The target is a PE-PGRS family protein from Streptomyces.

Target sequence: MSTEKWTADHLRVPANRAIHVEQRRRQLLPVVDDLRRLAREVEALVGEIDTIEGDVPGQAWVRARRVTRPLYKAADDVEKAIGDLVAFNARYERSYEELPAKRAKQREEREEKRRRKLSAKGVRPAIGSAEAGEPAARTDQFDDVFSGLRKGA

Starting binder sequence: DNESEEDKAALRKVFKNVAKAVKARLAGKSSLSKSQFRFMFSQFVLEIEDEEIEDEELREEADEVFRLFEEALA

Structure prediction before any mutation:
């Protein structure tokens, strides 16, 4: 069993996307915290002991901040990457799960409205509706993960 | 740290999504293969082991998901 690598097919499944995002978040959050801690420690270290001949008052502190800025930025970039993963999942849900479900619901509403108009006129639907009076009941919580919400599970 | 309110919310989202998928399998309504569920289980186990959950309520929630998996993969 190949359990070492995530594939794109895994990420088509909502539960797998949730797991994947949480795994990456847990792997990356300690890096964010460690980079910020190191940035603070380096800043204090060089600002305290790296006074250079010719410095004006406060110059060592300003230099320490400039030197450590990239470490703070690196931490911010890692934190942003976590947010990008969350955004990926949210966009996937909207585009490939919510949108098809919304369109399927709109189709059902148009069909139901049309059927009511035909019933009001006394015209029976001639098309094999397949006794589809139960399709709405199938949208209960057991079914909405992978059926009418996705195009081809 | 890994029990902040944000961390708990992220974990509960995982629990909710996984439980929903496993319940669909138990009801015979999942299109996922057995190997896809085994992959999901293996990744869920790895994540829960790495989380080192201390919150008793979260631990109980994770245990419930594990119980569902055991039933679905039996």
């Amino acid at each position: 069993m190949s359990t070492e690598k995530w594939t794109a097919d895994h990420l088509r499944v909502p539960a797998n996307r949730a797991i994947h995002v949480e795994q990456r978040r847990r792997q990356l959050l300690p890096v964010v915290d460690d980079l910020r801690r190191l940035a603070r420690e380096v800043e204090a270290l060089v600002g305290e002991i790296d006074t250079i001949e010719g410095d004006v008052p406060g110059q060592a502190w300003v230099r320490a901040r400039r030197v450590t800025r990239p470490l703070y930025k690196a931490a911010d970039d890692v934190e942003k990457a976590i947010g990008d993963l969350v955004a990926f999942n949210a966009r996937y849900e909207r585009s490939y799960e919510e949108l098809p479900a919304k369109r399927a619901k709109q189709r059902e509403e148009r069909e139901e409205k049309r059927r009511r108009k035909l019933s009001a006129k006394g015209v029976r639907p001639a098309i094999g509706s397949a006794e589809a009076g139960e399709p709405a009941a199938r949208t209960d919580q057991f079914d909405d993960v992978f059926s009418g919400l996705r195009k081809g599970a | 740290d890994n029990e902040s309110e944000e961390d708990k919310a992220a974990l509960r989202k995982v629990f909710k999504n996984v439980a929903k998928a496993v319940k669909a399998r138990l009801a015979g309504k999942s299109s996922l293969s057995k190997s896809q569920f085994r992959f999901m289980f293996s990744q869920f186990v790895l994540e829960i082991e790495d989380e080192e959950i201390e919150d008793e309520e979260l631990r109980e929630e994770a245990d419930e998901v594990f119980r569902l998996f055991e039933e679905a993969l039996a």

Nothing here is measured in a lab: structures and binding outcomes alike are computed predictions.

## Mutant 1

What does F39->L/E47->K/E51->Y do to the binder's second helix? The starting design has no reliable pose, so the old residues' contacts are unknown.

Prediction: The mutant ranks worse. Its placement is also uncertain, leaving no contacts to explain the loss.

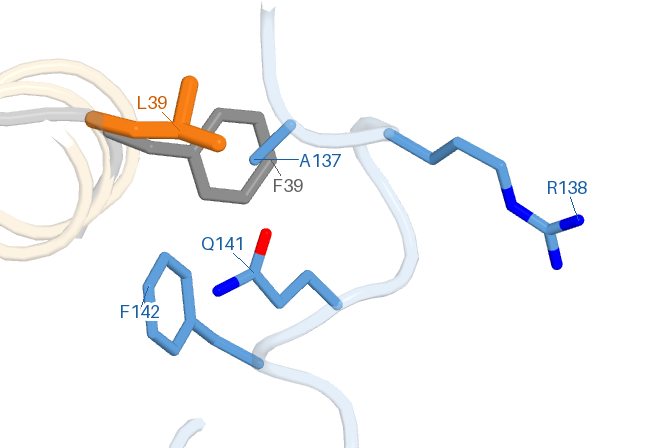
F39->L with the old binder overlaid on the new pose: old side chain gray, new one orange, and target A137, R138, Q141 and F142 blue. Throughout, dashed lines are the polar contacts of just the one model drawn; the text follows the consensus of the predictions, so the two can differ.

## Mutant 2

How does S31->I/Q43->M fare? It makes two polar binder residues hydrophobic, one in a loop and one in helix 2, neither with known contacts.

Prediction: It is predicted to bind more weakly. Without a dependable pose, the cause stays open.

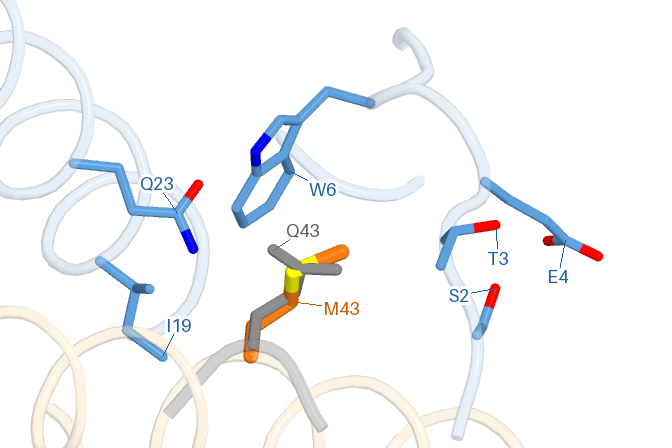
Q43->M with target S2, T3, E4, W6, I19 and Q23.

## Mutant 3

What about N17->D/F39->A, which adds a charge to helix 1 and removes a ring from helix 2? Neither old residue has an established partner.

Prediction: This is a predicted loss, and the pose is too uncertain to show why.

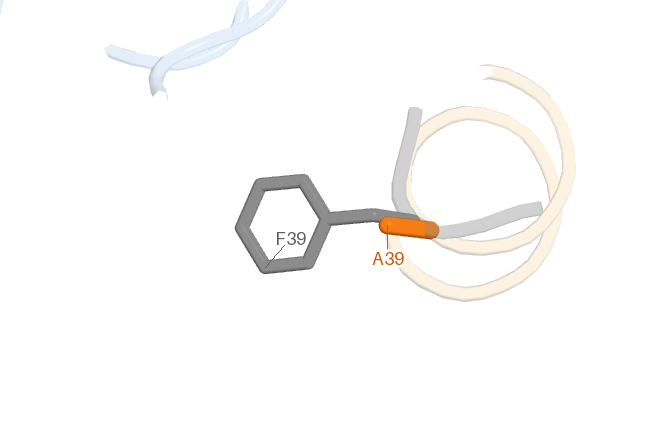
F39->A in overlay, with no target residue close enough to draw.

## Mutant 4

Does E6->D matter? It shortens an acidic side chain in helix 1 whose contacts are unknown.

Prediction: The ranking hardly moves. D6 grazes target R25, probably too lightly to count, and the edit is not kept.

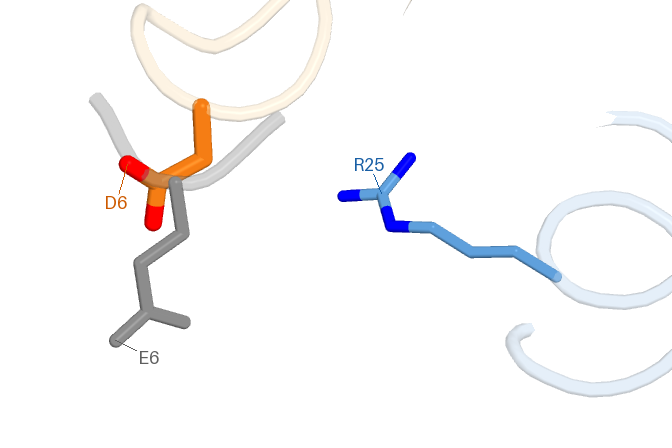
E6->D with target R25.

## Mutant 5

What happens with E51->L, which trades a helix 2 acid of unknown contacts for a hydrophobic side chain?

Prediction: It ranks about the same and still lacks a clear placement. Removing this charge appears insufficient by itself.

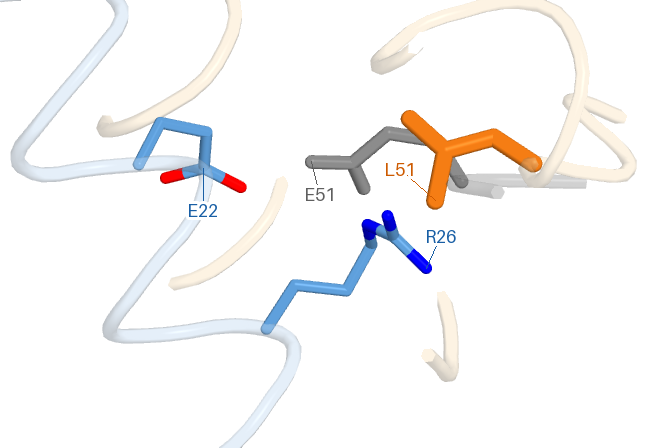
E51->L with target E22 and R26.

## Mutant 6

What does S31->G/M40->Q bring? It makes a loop more flexible and helix 2 more polar, at positions with no assigned partners.

Prediction: The pair ranks worse, with no trustworthy pose to explain it. The starting sequence remains the working design.

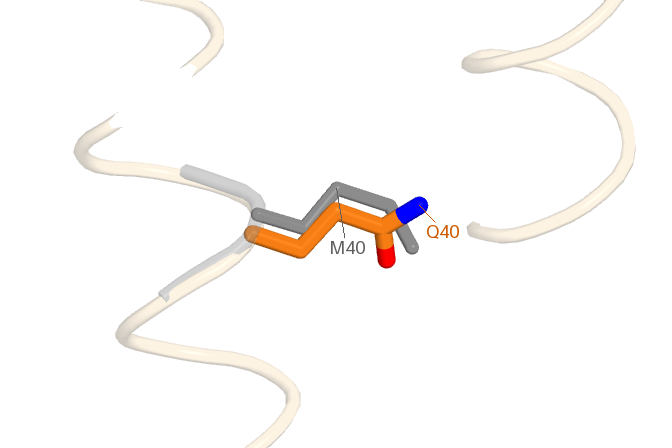
M40->Q in overlay, with no target residue close enough to draw.

## Mutant 7

How about N17->M/E51->A, which replaces a polar residue in each of the first two helices? Their original contacts are unknown.

Prediction: The mutant is predicted to bind far more tightly and becomes the working design. It has a defined pose, with M17 resting against target P14, A15 and A18, and A51 just reaching target R26. Methionine plausibly suits that nonpolar patch, and alanine favors a helix, but neither edit can take the credit alone.

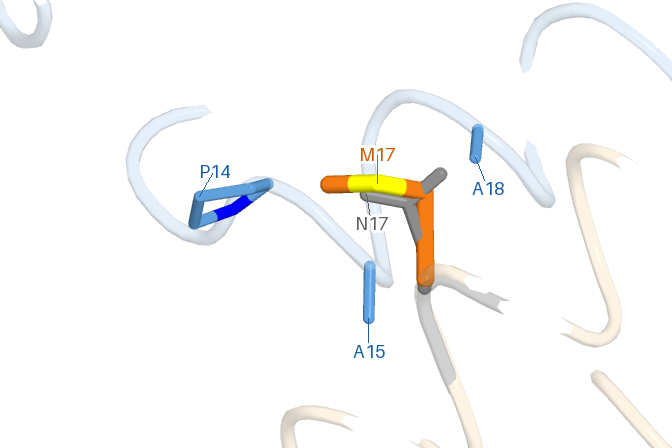
N17->M with target P14, A15 and A18.

## Mutant 8

What follows from F39->R? In the working design, this helix 2 ring sits against target E4, W6, H10 and N16.

Prediction: The predicted loss is large, and the pose becomes unreliable. Arginine could in principle pair with target E4, but the site seems to prefer an aromatic ring beside its tryptophan and histidine.

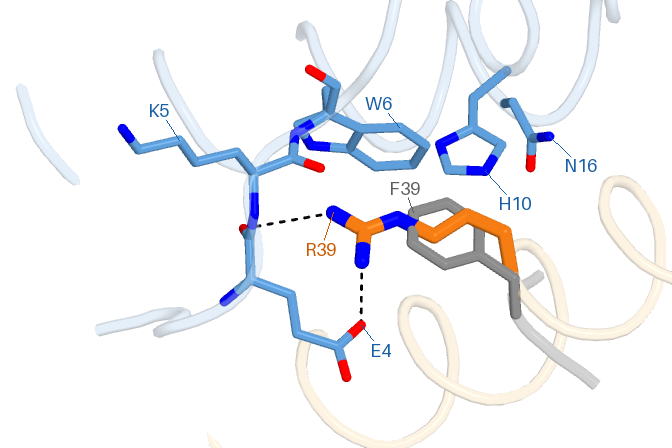
F39->R with target E4, K5, W6, H10 and N16.

## Mutant 9

What if two methionines become branched, as in M17->L/M40->I? Binder M17 covers target P14, A15 and A18, while binder M40 meets that same A15 from helix 2.

Prediction: The mutant ranks far worse. L17 keeps target P14 and A15 but loses A18. I40 leaves A15 and only skims target V13, N16 and I19. Poorer packing is a likely cause, though either edit could be responsible.

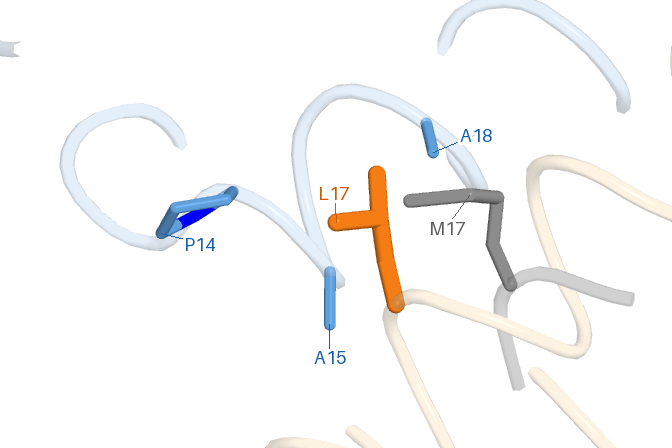
M17->L with target P14, A15 and A18.

## Mutant 10

How does L11->I/Q43->F/E47->D play out? In helix 1, L11 leans on target E22. In helix 2, Q43 contacts target W6 and hydrogen-bonds to target Q23, including through backbone. Binder E47 lies against target E22 and Q23 and forms a salt bridge with R26.

Prediction: These edits are predicted to destabilize the complex greatly, and no credible pose remains. Phenylalanine lacks glutamine's hydrogen-bonding amide and aspartate has less reach than glutamate, which may both contribute, but the three effects cannot be separated.

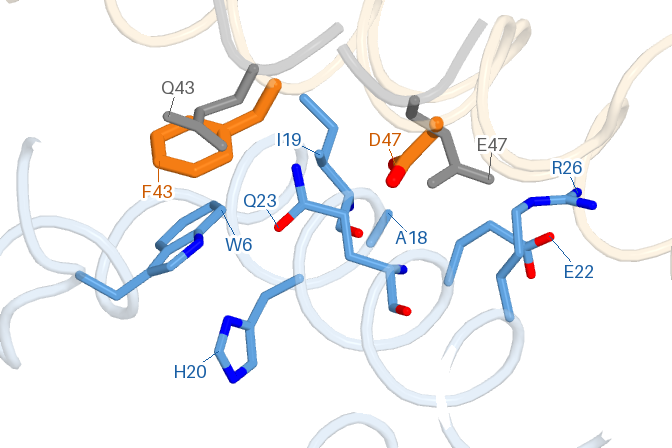
E47->D and Q43->F overlaid on the earlier pose, with target W6, A18, I19, H20, E22, Q23 and R26.

## Mutant 11

What does K13->Y do in helix 1, where the lysine only brushes target N89?

Prediction: It gives a predicted gain and joins the working design. Y13 lies against target A18 and hydrogen-bonds to N89. Tyrosine probably fits because it offers both a ring for the nonpolar surface and a hydroxyl for the polar neighbor.

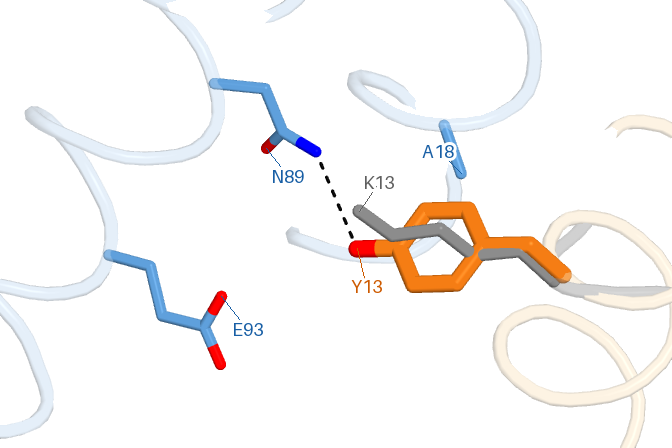
K13->Y with target A18, N89 and E93.

## Mutant 12

How does the binder respond to M40->L, a swap of similar size at the helix 2 contact with target A15?

Prediction: It is predicted to bind far more weakly. L40 still meets A15, but other contacts shift. Binder Y13 and Q43 pick up target F146 and I19, respectively, while Q43 loses its backbone hydrogen bond to target Q23 and binder E47 loses its packing against target Q23 and R26. Flexible, unbranched methionine may let the helix settle in a way leucine cannot.

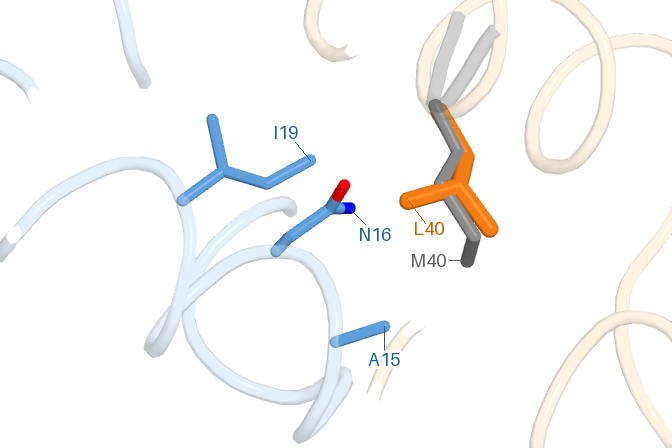
M40->L in overlay, with target A15, N16 and I19.

## Mutant 13

What does M17->L do on its own? The methionine spans target P14, A15 and A18.

Prediction: The ranking is essentially unchanged, and the edit is not kept. L17 retains only target A15, so the wider contact looks dispensable. This suggests M40->I drives the loss in mutant 9, although the backgrounds differ.

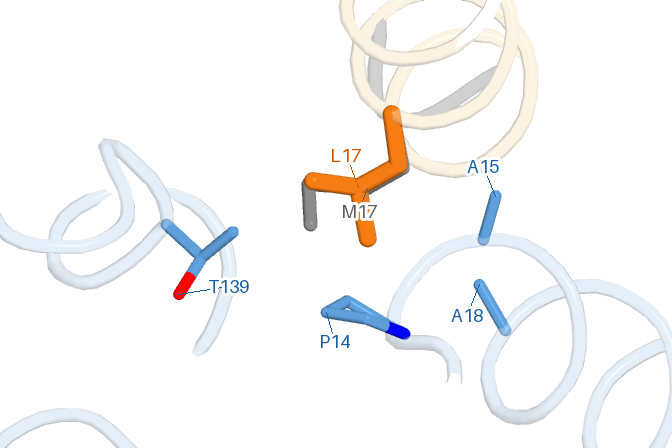
M17->L in overlay, with target P14, A15, A18 and T139.

## Mutant 14

What comes of E3->L/M17->N/E47->L? Binder E3, in a loop, has no steady partner, and M17 covers target P14, A15 and A18. Binder E47 contacts target E22, Q23 and R26, forming a salt bridge with R26 but sitting near E22's like charge.

Prediction: The mutant ranks better and becomes the working design. L3 grazes target R26, and the restored N17 contacts target A15 and A18. L47 keeps target E22 and Q23, while binder D50 gains a salt bridge and a backbone hydrogen bond to R26. Easing the repulsion while D50 takes over the charge pairing could explain the gain, though no edit is isolated.

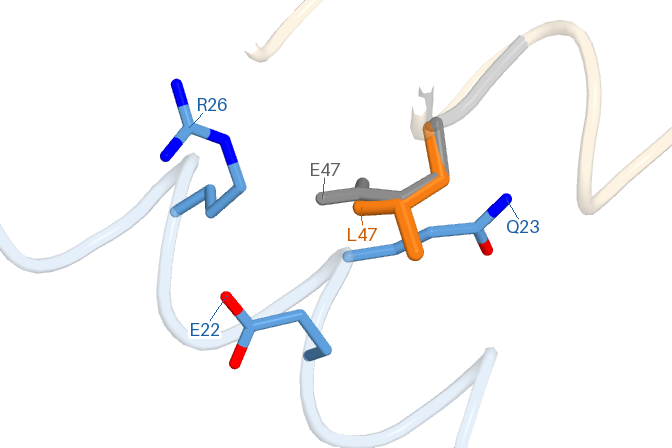
E47->L in overlay, with target E22, Q23 and R26.

## Mutant 15

Does Q36->D/F37->I make a difference? Neither helix 2 residue consistently touches the target.

Prediction: It ranks about level and is set aside. The replacements make no steady contact either, which probably explains the result.

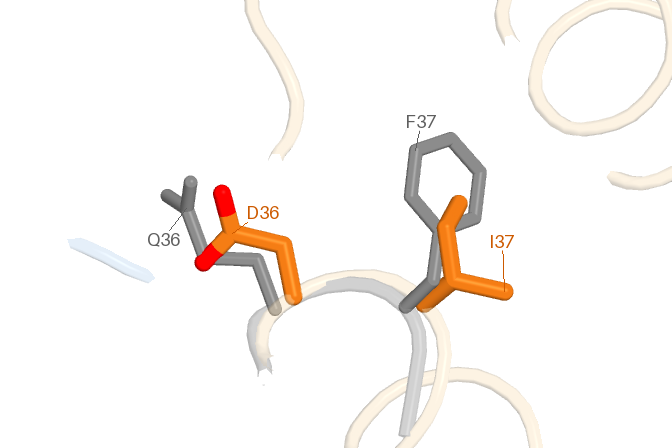
Q36->D and F37->I, with no target residue close enough to draw.

## Mutant 16

Where does L3->Y/L32->A/M40->W land? In the binder's loops, L3 skims target R26 and L32 rests on target V13, while M40 in helix 2 meets target A15.

Prediction: It ranks far worse and can no longer be placed reliably. Tryptophan may crowd the interface and alanine may give up useful packing, but the blame cannot be divided.

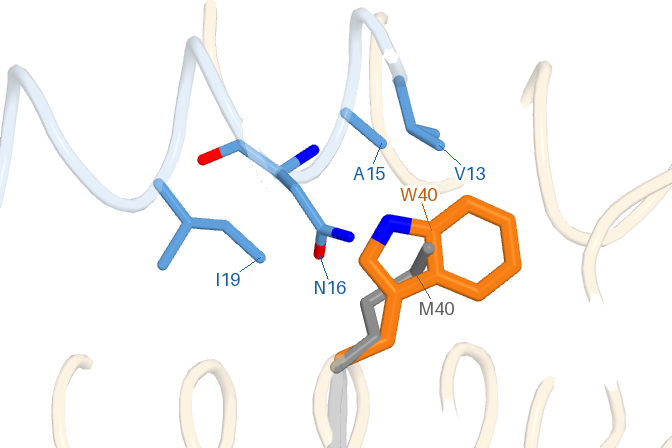
M40->W with target V13, A15, N16 and I19.

## Mutant 17

What is the effect of adding arginines with E6->R/K23->R/E61->R? Binder E6 lightly touches target R25, while K23 in helix 1 and E61 in helix 3 have no lasting target contact.

Prediction: Predicted binding is about the same, so the working design stands. R6 still only brushes R25, and binder L11 loses contact with target E22. Charge at these peripheral positions seems to matter little.

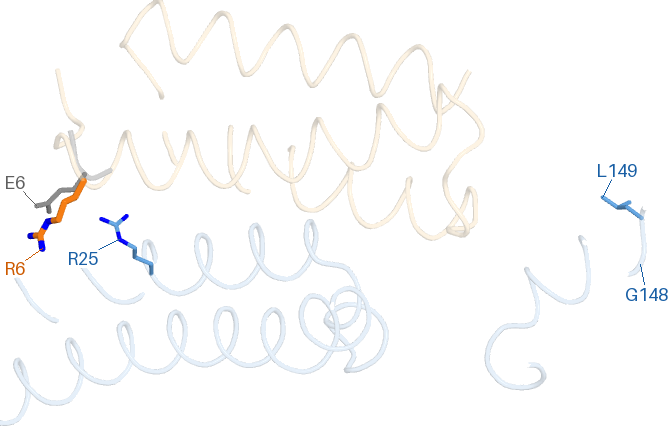
E6->R with target R25, G148 and L149.

## Mutant 18

What happens with V18->T, which puts a hydroxyl where a helix 1 valine presses against target I19?

Prediction: The ranking holds roughly steady, and V18 stays. T18 makes only glancing contact with target A15 and I19, but its valine-like shape may be enough to preserve the overall fit.

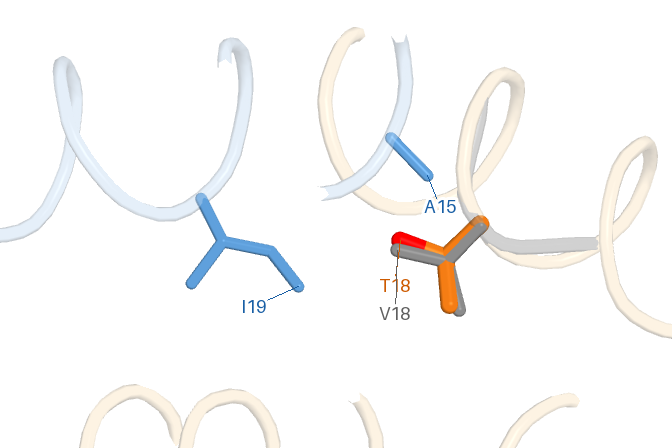
V18->T in overlay, with target A15 and I19.

## The overall picture

The best design is mutant 14, which ranks far better than the start and has a confidently predicted interface. It carries E3->L/K13->Y/E47->L/E51->A, with position 17 back at asparagine.

Final binder sequence: DNLSEEDKAALRYVFKNVAKAVKARLAGKSSLSKSQFRFMFSQFVLLIEDAEIEDEELREEADEVFRLFEEALA

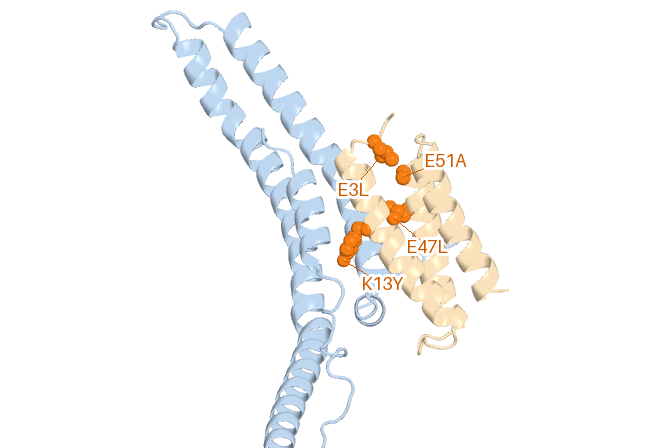
The final complex, with the target pale blue, the binder pale orange and side chains that differ from the start as orange spheres.

The predictions favor a binder that lays two helices against the target. On helix 1, they favor tyrosine at 13 to reach target A18 and N89. Nonpolar L11, V14 and V18 cover target A18, I19 and E22, and acidic D7 pairs with target R25. Binder position 17 accommodates methionine, leucine or asparagine, and the loop's L32 covers target V13.

On helix 2, they favor an aromatic F39 by target W6 and H10, and an unbranched M40 against target A15. Combined edits give less direct support for a hydrogen-bonding Q43 at target Q23, a small A51, and an uncharged L47 beside target E22, with binder D50 pairing with target R26.

The clearest things to avoid are arginine at binder position 39 and leucine at 40, where other branched or bulky residues are also suspect. Edits away from the interface bring little predicted benefit.